# Mutations in a nanobody against a DUF6922 domain-containing protein

The target was a DUF6922 domain-containing protein from Candidatus Beckwithbacteria.

Target sequence: MIPKHLPKKFYKFFWDTPLEQLNLDTHRRYVAERLLENGNVESVVWLKKTFGKDFIIGIVKTSRSISRKTANFFHNIYNIPKEEILCFQEDFRQKHRQIWID

Starting nanobody, the first reference: QVQLQESGGGLVQAGGSLRLSCAASEHISGVYSNGWFRQAPGKEREFVAAIRVSNGDTYYADSVKGRFTISRDNAKRTQYLQMSSLKPEDTAVYYCAASARRDSGGPGGGPVYWGQGTQVTVSS

Modelled complex:
Amino acid sequence: MIPKHLPKKFYKFFWDTPLEQLNLDTHRRYVAERLLENGNVESVVWLKKTFGKDFIIGIVKTSRSISRKTANFFHNIYNIPKEEILCFQEDFRQKHRQIWID
Amino acid sequence: QVQLQESGGGLVQAGGSLRLSCAASEHISGVYSNGWFRQAPGKEREFVAAIRVSNGDTYYADSVKGRFTISRDNAKRTQYLQMSSLKPEDTAVYYCAASARRDSGGPGGGPVYWGQGTQVTVSS
């Protein structure tokens, strides 16, 4: 069951989010991306318990909002093939490198 | 263009106190959170503290809890970081930040305005 509220100990990772508008079910991808990128071990454990490992793997594969460093970390932990991860695809990297650099 | 400017940094002995201030050059519409971050040489920028505009709730990194206090003065449109019981490990460039509401969709991804940084050096 998805809780109604983010645990308060994780609020610091969402300092720039209007929490009153945050719905953990509707915005589960946003919550996962933020915690995978900026969270700590405890927040990742919570993510896995709350949404499941397959959900986390899906986010790592498809997110446009996590860094290559984060994607590589979870690639190694969950043995996700690099060719399945958007961040590592050559075309995606070239487009997003230009945007981030410029 | 909006600029944030920190002040109040400097050199202080361990155990001492400083108060950092952060002011915006003009009004920023839709701000819902203010924050402080810091970056020591050779390290990544790290979260220090944040305060929510709507209800005044505060959040702190574990390393500063009980020693630092973030606050706002709505009348002056200024945010503050009161630092007490300072340690050499607190030595860093401190940046203020303001997070504004996203113009379209979703709860995240709104613009974040950053200050230029102020040096805090804590001598042993």
């Amino acid at each position: 069951m998805i809780p109604k509220h983010l645990p308060k100990k994780f609020y610091k990772f969402f300092w720039d989010t209007p929490l009153e508008q945050l719905n953990l079910d509707t915005h589960r991808r946003y919550v996962a991306e933020r915690l995978l990128e900026n969270g700590n071990v405890e927040s990742v454990v919570w993510l896995k318990k709350t949404f499941g490992k397959d959900f986390i793997i899906g986010i790592v594969k498809t997110s446009r909002s996590i860094s290559r460093k984060t994607a590589n970390f979870f690639h190694n932990i969950y043995n996700i093939p690099k060719e399945e991860i958007l961040c590592f695809q050559e075309d995606f990297r070239q487009k997003h490198r230009q945007i981030w650099i410029d | 263009q909006v600029q944030l400017q920190e002040s109040g940094g400097g050199l202080v002995q361990a155990g001492g106190s400083l108060r950092l201030s952060c002011a915006a050059s003009e009004h920023i519409s839709g701000v819902y959170s203010n924050g402080w971050f810091r970056q020591a040489p050779g390290k990544e920028r790290e979260f220090v503290a944040a305060i929510r505009v709507s209800n005044g709730d505060t959040y702190y990194a574990d390393s500063v809890k009980g020693r630092f206090t973030i606050s706002r003065d709505n009348a002056k449109r200024t945010q503050y970081l009161q630092m007490s019981s300072l340690k050499p490990e607190d030595t860093a460039v401190y940046y203020c930040a303001a997070s504004a509401r996203r113009d379209s969709g979703g709860p995240g991804g709104g613009p974040v305005y950053w200050g230029q940084g102020t040096q805090v050096t804590v001598s042993s």

All structures and all effects on binding described here were computed, and none was tested by experiment. Residues are numbered sequentially along each chain as shown.

## S99E

S99 lay in CDR3, one of the three loops with which a nanobody usually meets its target. In the reference it packed against W15 and D16 of the target. The mutation replaced this small polar residue with a longer, negatively charged glutamate.

S99E, compared with the reference, was predicted to reduce affinity for the target by a large margin, so S99 was kept. E99 could not be placed with confidence, so its contacts were unknown. A likely reason is charge, since the mutation set a second acidic group near the target's D16.

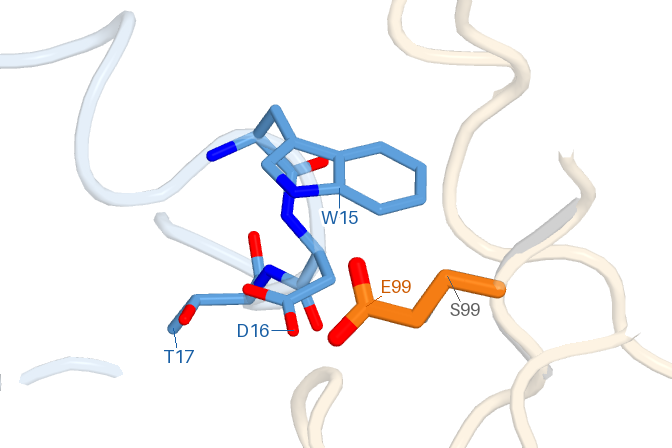
Close-up of S99E laid onto the earlier design's pose, with the old side chain in gray, the new one in orange and the target's W15, D16 and T17 in blue. These views use one predicted model apiece and draw its polar contacts as dashes; the description keeps to bonds found in a majority of the models.

## G108P

G108, also in CDR3, has no side chain and made only slight contact with the target's Y30. The mutation introduced proline, which is larger and nonpolar.

All told, the G108P variant was predicted to bind the target more strongly, and it became the new reference. P108 packed against L22, H27 and Y30 of the target, while the neighboring P107 gave up its contact with H27. The gain probably came from the nonpolar surface that proline added beside L22 and Y30.

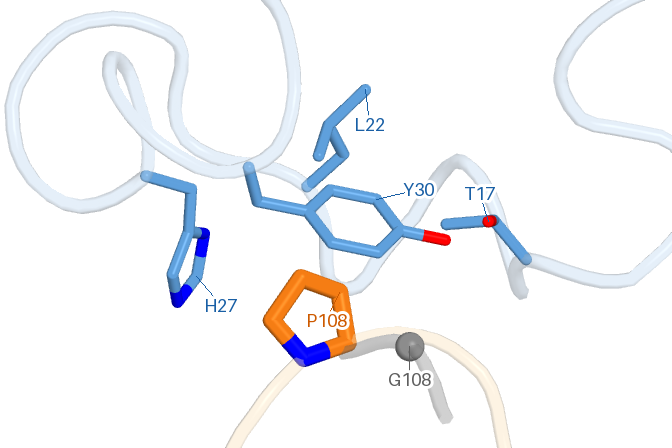
Close-up of G108P, with the target's T17, L22, H27 and Y30 drawn.

## S33F

S33 sat in CDR1, where its side chain hydrogen-bonded to the backbone of the target's W15 and also packed against that residue. The mutation exchanged it for phenylalanine, which is bulky, aromatic and unable to form a side-chain hydrogen bond of that kind.

In the S33F variant, predicted binding to the target was greatly diminished, and S33 was retained. The model gave no reliable position for F33. Size offers a plausible explanation: serine was already close against W15, and a much larger side chain may not have fitted there.

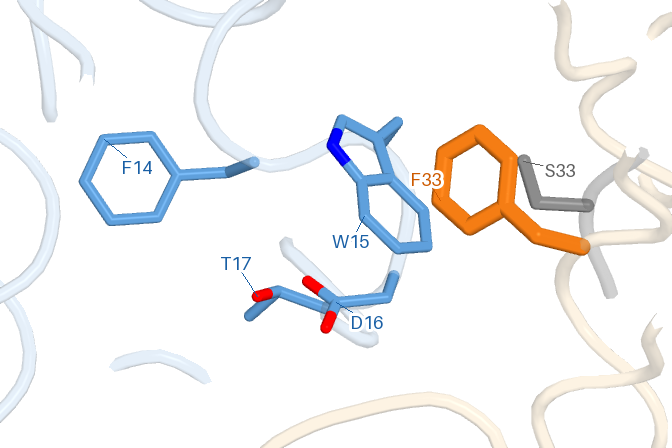
Close-up of S33F, with the target's F14, W15, D16 and T17 drawn.

## R52M and V112M

This variant carried two mutations. R52, in CDR2, hydrogen-bonded through its side chain to the backbone of the target's F14 and T17 and packed on L19. V112, in CDR3, packed on W15. Both became methionine, which is flexible and uncharged.

When it came to R52M with V112M, predicted binding to the target got far worse, and neither mutation was carried forward. Neither methionine was placed confidently. Methionine could not have replaced the hydrogen bonds of R52, which may have contributed, but this variant alone could not separate the two effects.

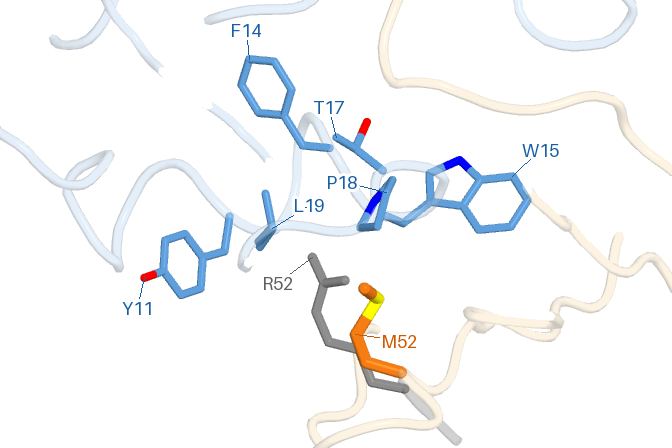
Close-up of R52M, with the target's Y11, F14, W15, T17, P18 and L19 drawn.

## R52D and R101L

Here R52, with its hydrogen bonds to the backbone of F14 and T17 and its packing on L19, was changed to aspartate, which is shorter and of opposite charge. In the same variant R101, a CDR3 residue in a salt bridge with the target's E20, became leucine.

The bottom line on R52D with R101L was much poorer predicted binding, and the reference stood. D52 held no steady contact with the target, while L101 packed on P18. The variant had thus lost arginine's interactions at two positions, a likely source of the decline, although the share owed to each remained unknown.

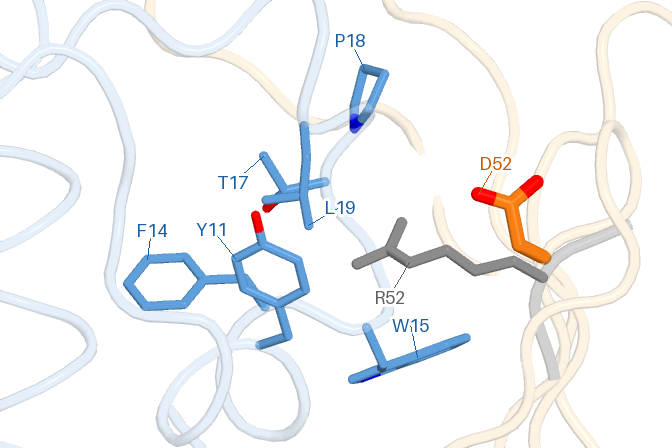
Close-up of R52D, with the target's Y11, F14, W15, T17, P18 and L19 drawn.

## Y32I and G106S

Y32, in CDR1, packed on D16, T17 and P18 of the target, and its side chain hydrogen-bonded to the backbone of D16. G106, in CDR3, had no steady contact. The variant replaced the tyrosine with isoleucine, which is nonpolar and not aromatic, and the glycine with serine.

The model estimated that Y32I with G106S boosted binding, and both mutations entered the reference. I32 kept the packing on D16, T17 and P18 but not the hydrogen bond. S106 only grazed Q21, and P108 no longer packed on L22. These contacts do not account for the gain, and the credit cannot be divided between the two mutations. At most, the result suggests that the hydrogen bond of Y32 was dispensable.

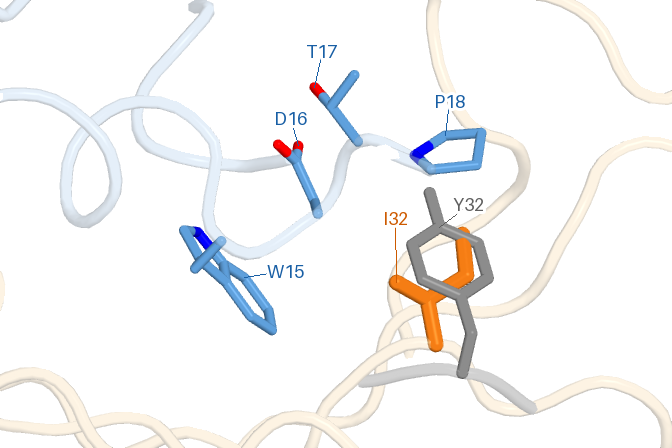
Close-up of Y32I, with the target's W15, D16, T17 and P18 drawn.

## R52F and G109P

R52 still bonded to the backbone of F14 and T17 and packed on L19. It was changed to phenylalanine, large but uncharged. G109, a CDR3 residue in light contact with the target's D16, P18 and Y30, became proline in the same variant.

R52F with G109P, compared with the reference, was predicted to reduce affinity for the target severely, and both original residues were kept. Neither new side chain had a trustworthy position. Phenylalanine has no side-chain group to replace arginine's hydrogen bonds, but a contribution from the stiffer proline could not be excluded.

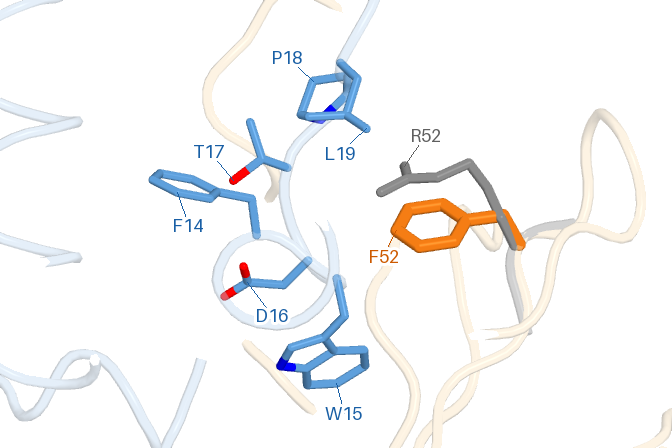
Close-up of R52F, from the variant that also carried G109P, laid onto the earlier design's pose, with the target's F14, W15, D16, T17, P18 and L19 drawn.

## R52F

This variant carried R52F alone, leaving G109 in place. The residue replaced was the same arginine, with its two backbone partners, F14 and T17, and its packing on L19.

All told, the R52F variant was predicted to bind the target far more weakly, and R52 remained in the reference. F52 again lacked a confident placement. The mutation was therefore enough by itself for a large predicted loss, which fits the removal of arginine's charge and hydrogen bonds. The separate effect of G109P stayed unknown.

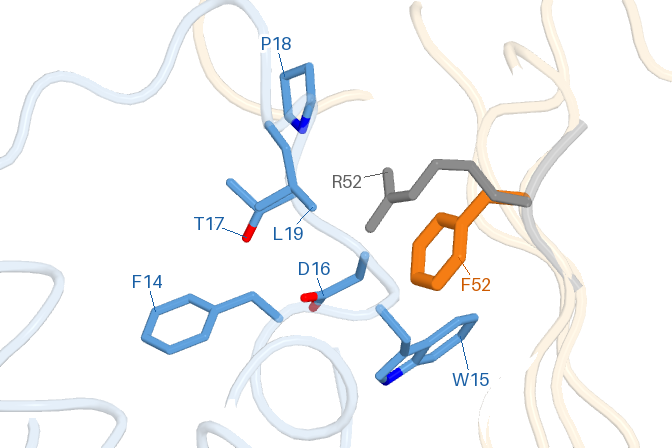
Close-up of R52F as a single mutation, laid onto the earlier design's pose, with the target's F14, W15, D16, T17, P18 and L19 drawn.

## S54G and S99A

S54, in CDR2, made no steady contact with the target. S99 packed on W15 and D16 and, in this reference, also hydrogen-bonded through its side chain to the backbone of D16. The variant changed S54 to glycine and S99 to alanine, removing a hydroxyl group at each position.

In the S54G and S99A variant, predicted binding to the target was enhanced, and both mutations were carried forward. G54 still had no steady contact. A99 kept the packing on W15 and D16 but lost the hydrogen bond. A small nonpolar residue may suit the surface of W15 better, yet the two mutations were never separated, and the contacts alone do not explain the improvement.

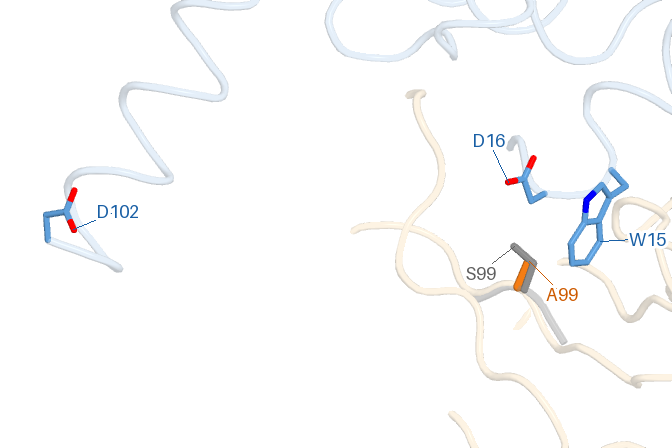
Close-up of S99A, with the target's W15, D16 and D102 drawn.

## Y59V

Y59, at the end of CDR2, packed on the target's Y11 and K12. Valine is much smaller and lacks the aromatic ring.

When it came to Y59V, predicted binding to the target got far worse, and Y59 was kept. V59 still packed on K12 but no longer reached Y11, and P107 in CDR3 lost its packing on P18. The loss of the broad aromatic surface of tyrosine is the probable cause.

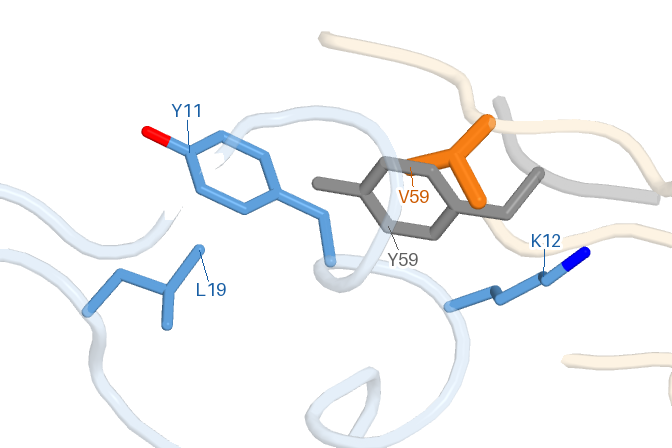
Close-up of Y59V, with the target's Y11, K12 and L19 drawn.

## N34S

N34, in CDR1, only skimmed the target's W15. The mutation to serine kept a polar side chain but shortened it.

The bottom line on N34S was poorer predicted binding, though the drop was not among the large ones, and N34 was retained. S34 made the same faint contact with W15, so the interface contacts offer no explanation.

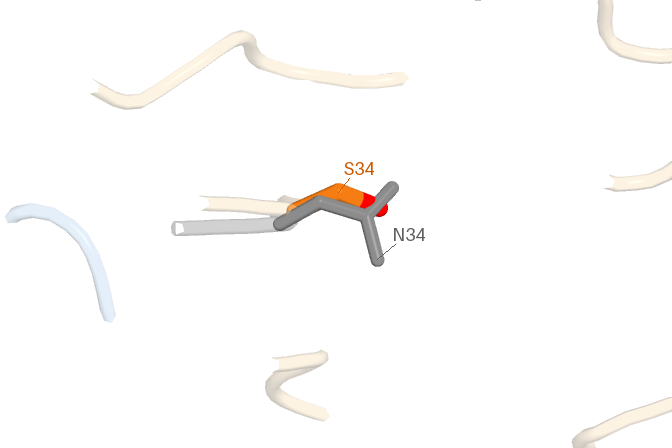
Close-up of N34S, in which no target residue lies close enough to be drawn.

## R52M

R52M was modelled here without V112M, on the current reference. R52 still held the backbone of F14 and T17 and packed on L19.

The model estimated that R52M greatly diminished binding, and the arginine stayed. M52 touched W15 and T17 only lightly. The backbone of the binder's G105 gained a hydrogen bond to Q21, which evidently did not compensate. The uncharged methionine could not reproduce arginine's hydrogen bonds, the likeliest reason for the loss. The effect of V112M on its own remained open.

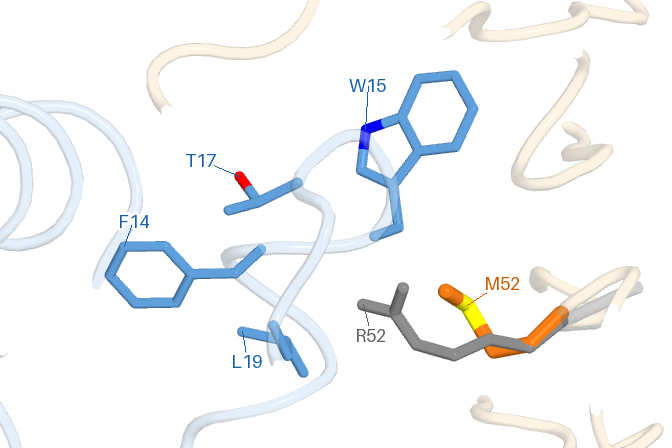
Close-up of R52M as a single mutation, with the target's F14, W15, T17 and L19 drawn.

## A50L

A50, in CDR2, packed its small side chain on the target's W15. Leucine is also nonpolar but considerably larger.

A50L, compared with the reference, was predicted to reduce affinity for the target strongly, and A50 was kept. L50 still packed on W15, P108 gained packing on H27, and the binder's W114 gained packing on W15. Against this, F47 lost W15, Y59 lost K12, and the salt bridge between D62 and K12 disappeared. The extra bulk probably disturbed these neighboring contacts.

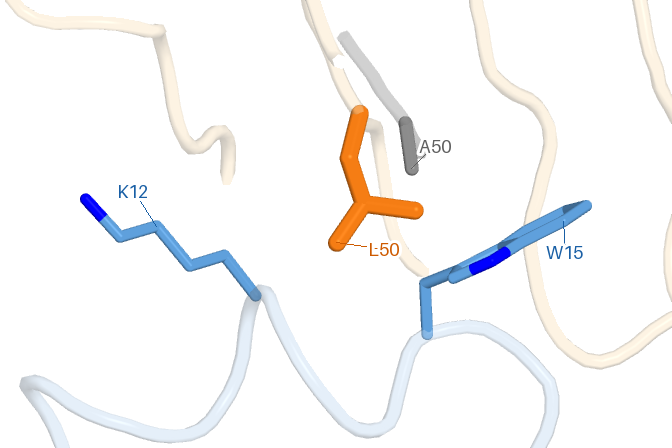
Close-up of A50L, with the target's K12 and W15 drawn.

## A99D and P107W

Both mutations lay in CDR3. A99 packed on W15 and D16, and P107 packed on T17, P18, Q21, L22, H27 and Y30. The variant placed a negatively charged aspartate at 99 and a large aromatic tryptophan at 107.

All told, the variant with A99D and P107W was predicted to bind the target much more weakly, and neither mutation was adopted. Neither new residue could be positioned reliably. An acidic group near D16 would be expected to be unfavorable, but the part played by P107W could not be isolated.

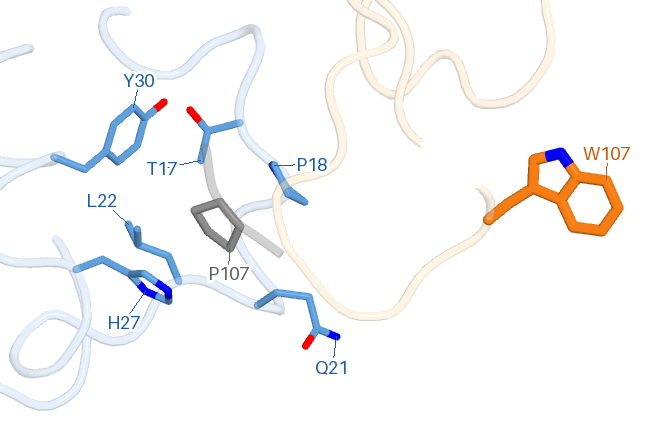
Close-up of P107W laid onto the earlier design's pose, with the target's T17, P18, Q21, L22, H27 and Y30 drawn.

## N34V and A50V

N34 barely met W15, whereas A50 packed firmly on it. Both became valine, which made position 34 nonpolar and position 50 moderately larger.

In the N34V and A50V variant, predicted binding to the target was greatly diminished, and the reference was unchanged. V34 had no steady contact, and V50 still packed on W15. R52 gained a hydrogen bond to the backbone of W15, but F47 lost its packing there and D62 lost its salt bridge with K12. Added bulk at position 50 may again have been responsible, though N34V could have contributed.

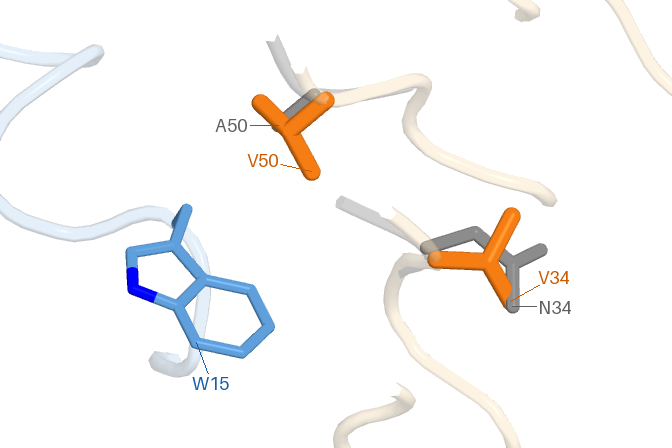
Close-up of A50V and N34V, with the target's W15 drawn.

## S33E

S33 still hydrogen-bonded to the backbone of W15 and packed on its side chain. Glutamate is polar, like serine, but longer and negatively charged.

When it came to S33E, predicted binding to the target got far worse, and S33 was retained. E33 had no dependable placement. As with phenylalanine, the larger side chain may have been too big for a site that serine filled closely.

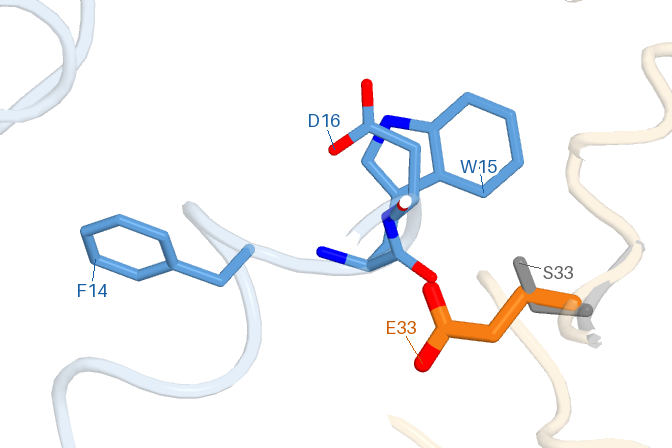
Close-up of S33E laid onto the earlier design's pose, with the target's F14, W15 and D16 drawn.

## R52L

Leucine replaced R52, whose contacts were unchanged: the backbone of F14 and T17, and L19. Leucine is nonpolar and shorter than arginine.

The bottom line on R52L was much poorer predicted binding, and R52 was kept. L52 made only a marginal contact with W15. A nonpolar side chain could not supply the lost hydrogen bonds, which probably explains the result.

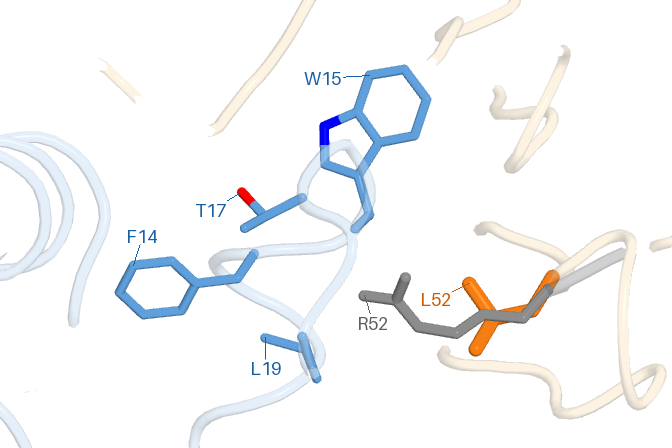
Close-up of R52L, with the target's F14, W15, T17 and L19 drawn.

## R52H

Histidine was modelled in place of the same R52. Unlike leucine, it can form side-chain hydrogen bonds and may carry a positive charge, but it is shorter than arginine.

The model estimated that R52H diminished binding by a large margin, and the reference again stood. H52 made no steady contact with the target. Its shorter reach is the simplest explanation.

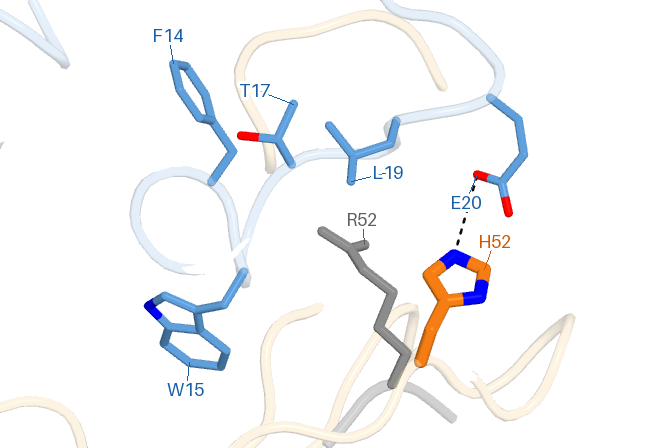
Close-up of R52H, with the target's F14, W15, T17, L19 and E20 drawn.

## The final design

The best design was the variant reached with S54G and S99A, which also carried G108P, Y32I and G106S. Its predicted binding was far stronger than that of the starting nanobody, and its modelled interface was held with moderate confidence.

Final nanobody: QVQLQESGGGLVQAGGSLRLSCAASEHISGVISNGWFRQAPGKEREFVAAIRVGNGDTYYADSVKGRFTISRDNAKRTQYLQMSSLKPEDTAVYYCAAAARRDSGSPPGGPVYWGQGTQVTVSS

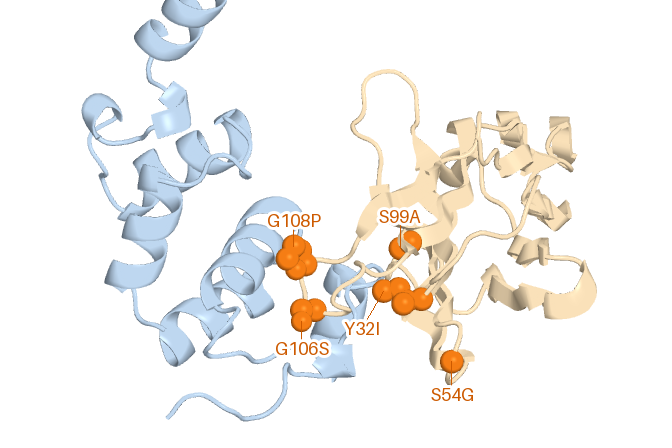
The whole final complex, with the target in pale blue, the binder in pale orange and the side chains that differ from the start shown as orange spheres.

## What this target wants from a binder

The predictions favored a binder that closed around the target's W15 with small or nonpolar side chains. In the final model, S33, F37, F47, A50, A97, A99 and V112 all packed there.

Position 52 gave the clearest lesson. The predictions favored arginine, which bonded to the backbone of F14 and T17 and packed on L19. Methionine, phenylalanine, leucine and histidine each brought a large predicted loss as single mutations, and aspartate did so alongside R101L.

Close to W15, small residues were preferred. Serine at 33 outperformed both phenylalanine and glutamate. Alanine at 50 outperformed leucine, and also valine, though valine was modelled only with N34V. At 99, acidic residues are best avoided near D16: glutamate was strongly unfavorable, and aspartate was too, in company with P107W. Alanine at 99 was favored together with S54G. Asparagine at 34 was preferable to serine, for reasons the contacts did not show.

At the edges, tyrosine at 59 was much preferred to valine, in keeping with its aromatic packing on Y11 and K12. Proline at 108 was favored over glycine beside the target's L22, H27 and Y30. Next to it, P107 covered much of the same surface, but its replacement by tryptophan was never judged alone. Isoleucine at 32 was favored against D16, T17 and P18, with the caveat that G106S accompanied it.

Two salt bridges, E44 with K69 and D62 with K12, completed the modelled interface. Neither acidic residue was mutated, but the bridge from D62 vanished in both variants that enlarged position 50. The predictions therefore favor keeping these charges and avoiding bulk that might disturb them.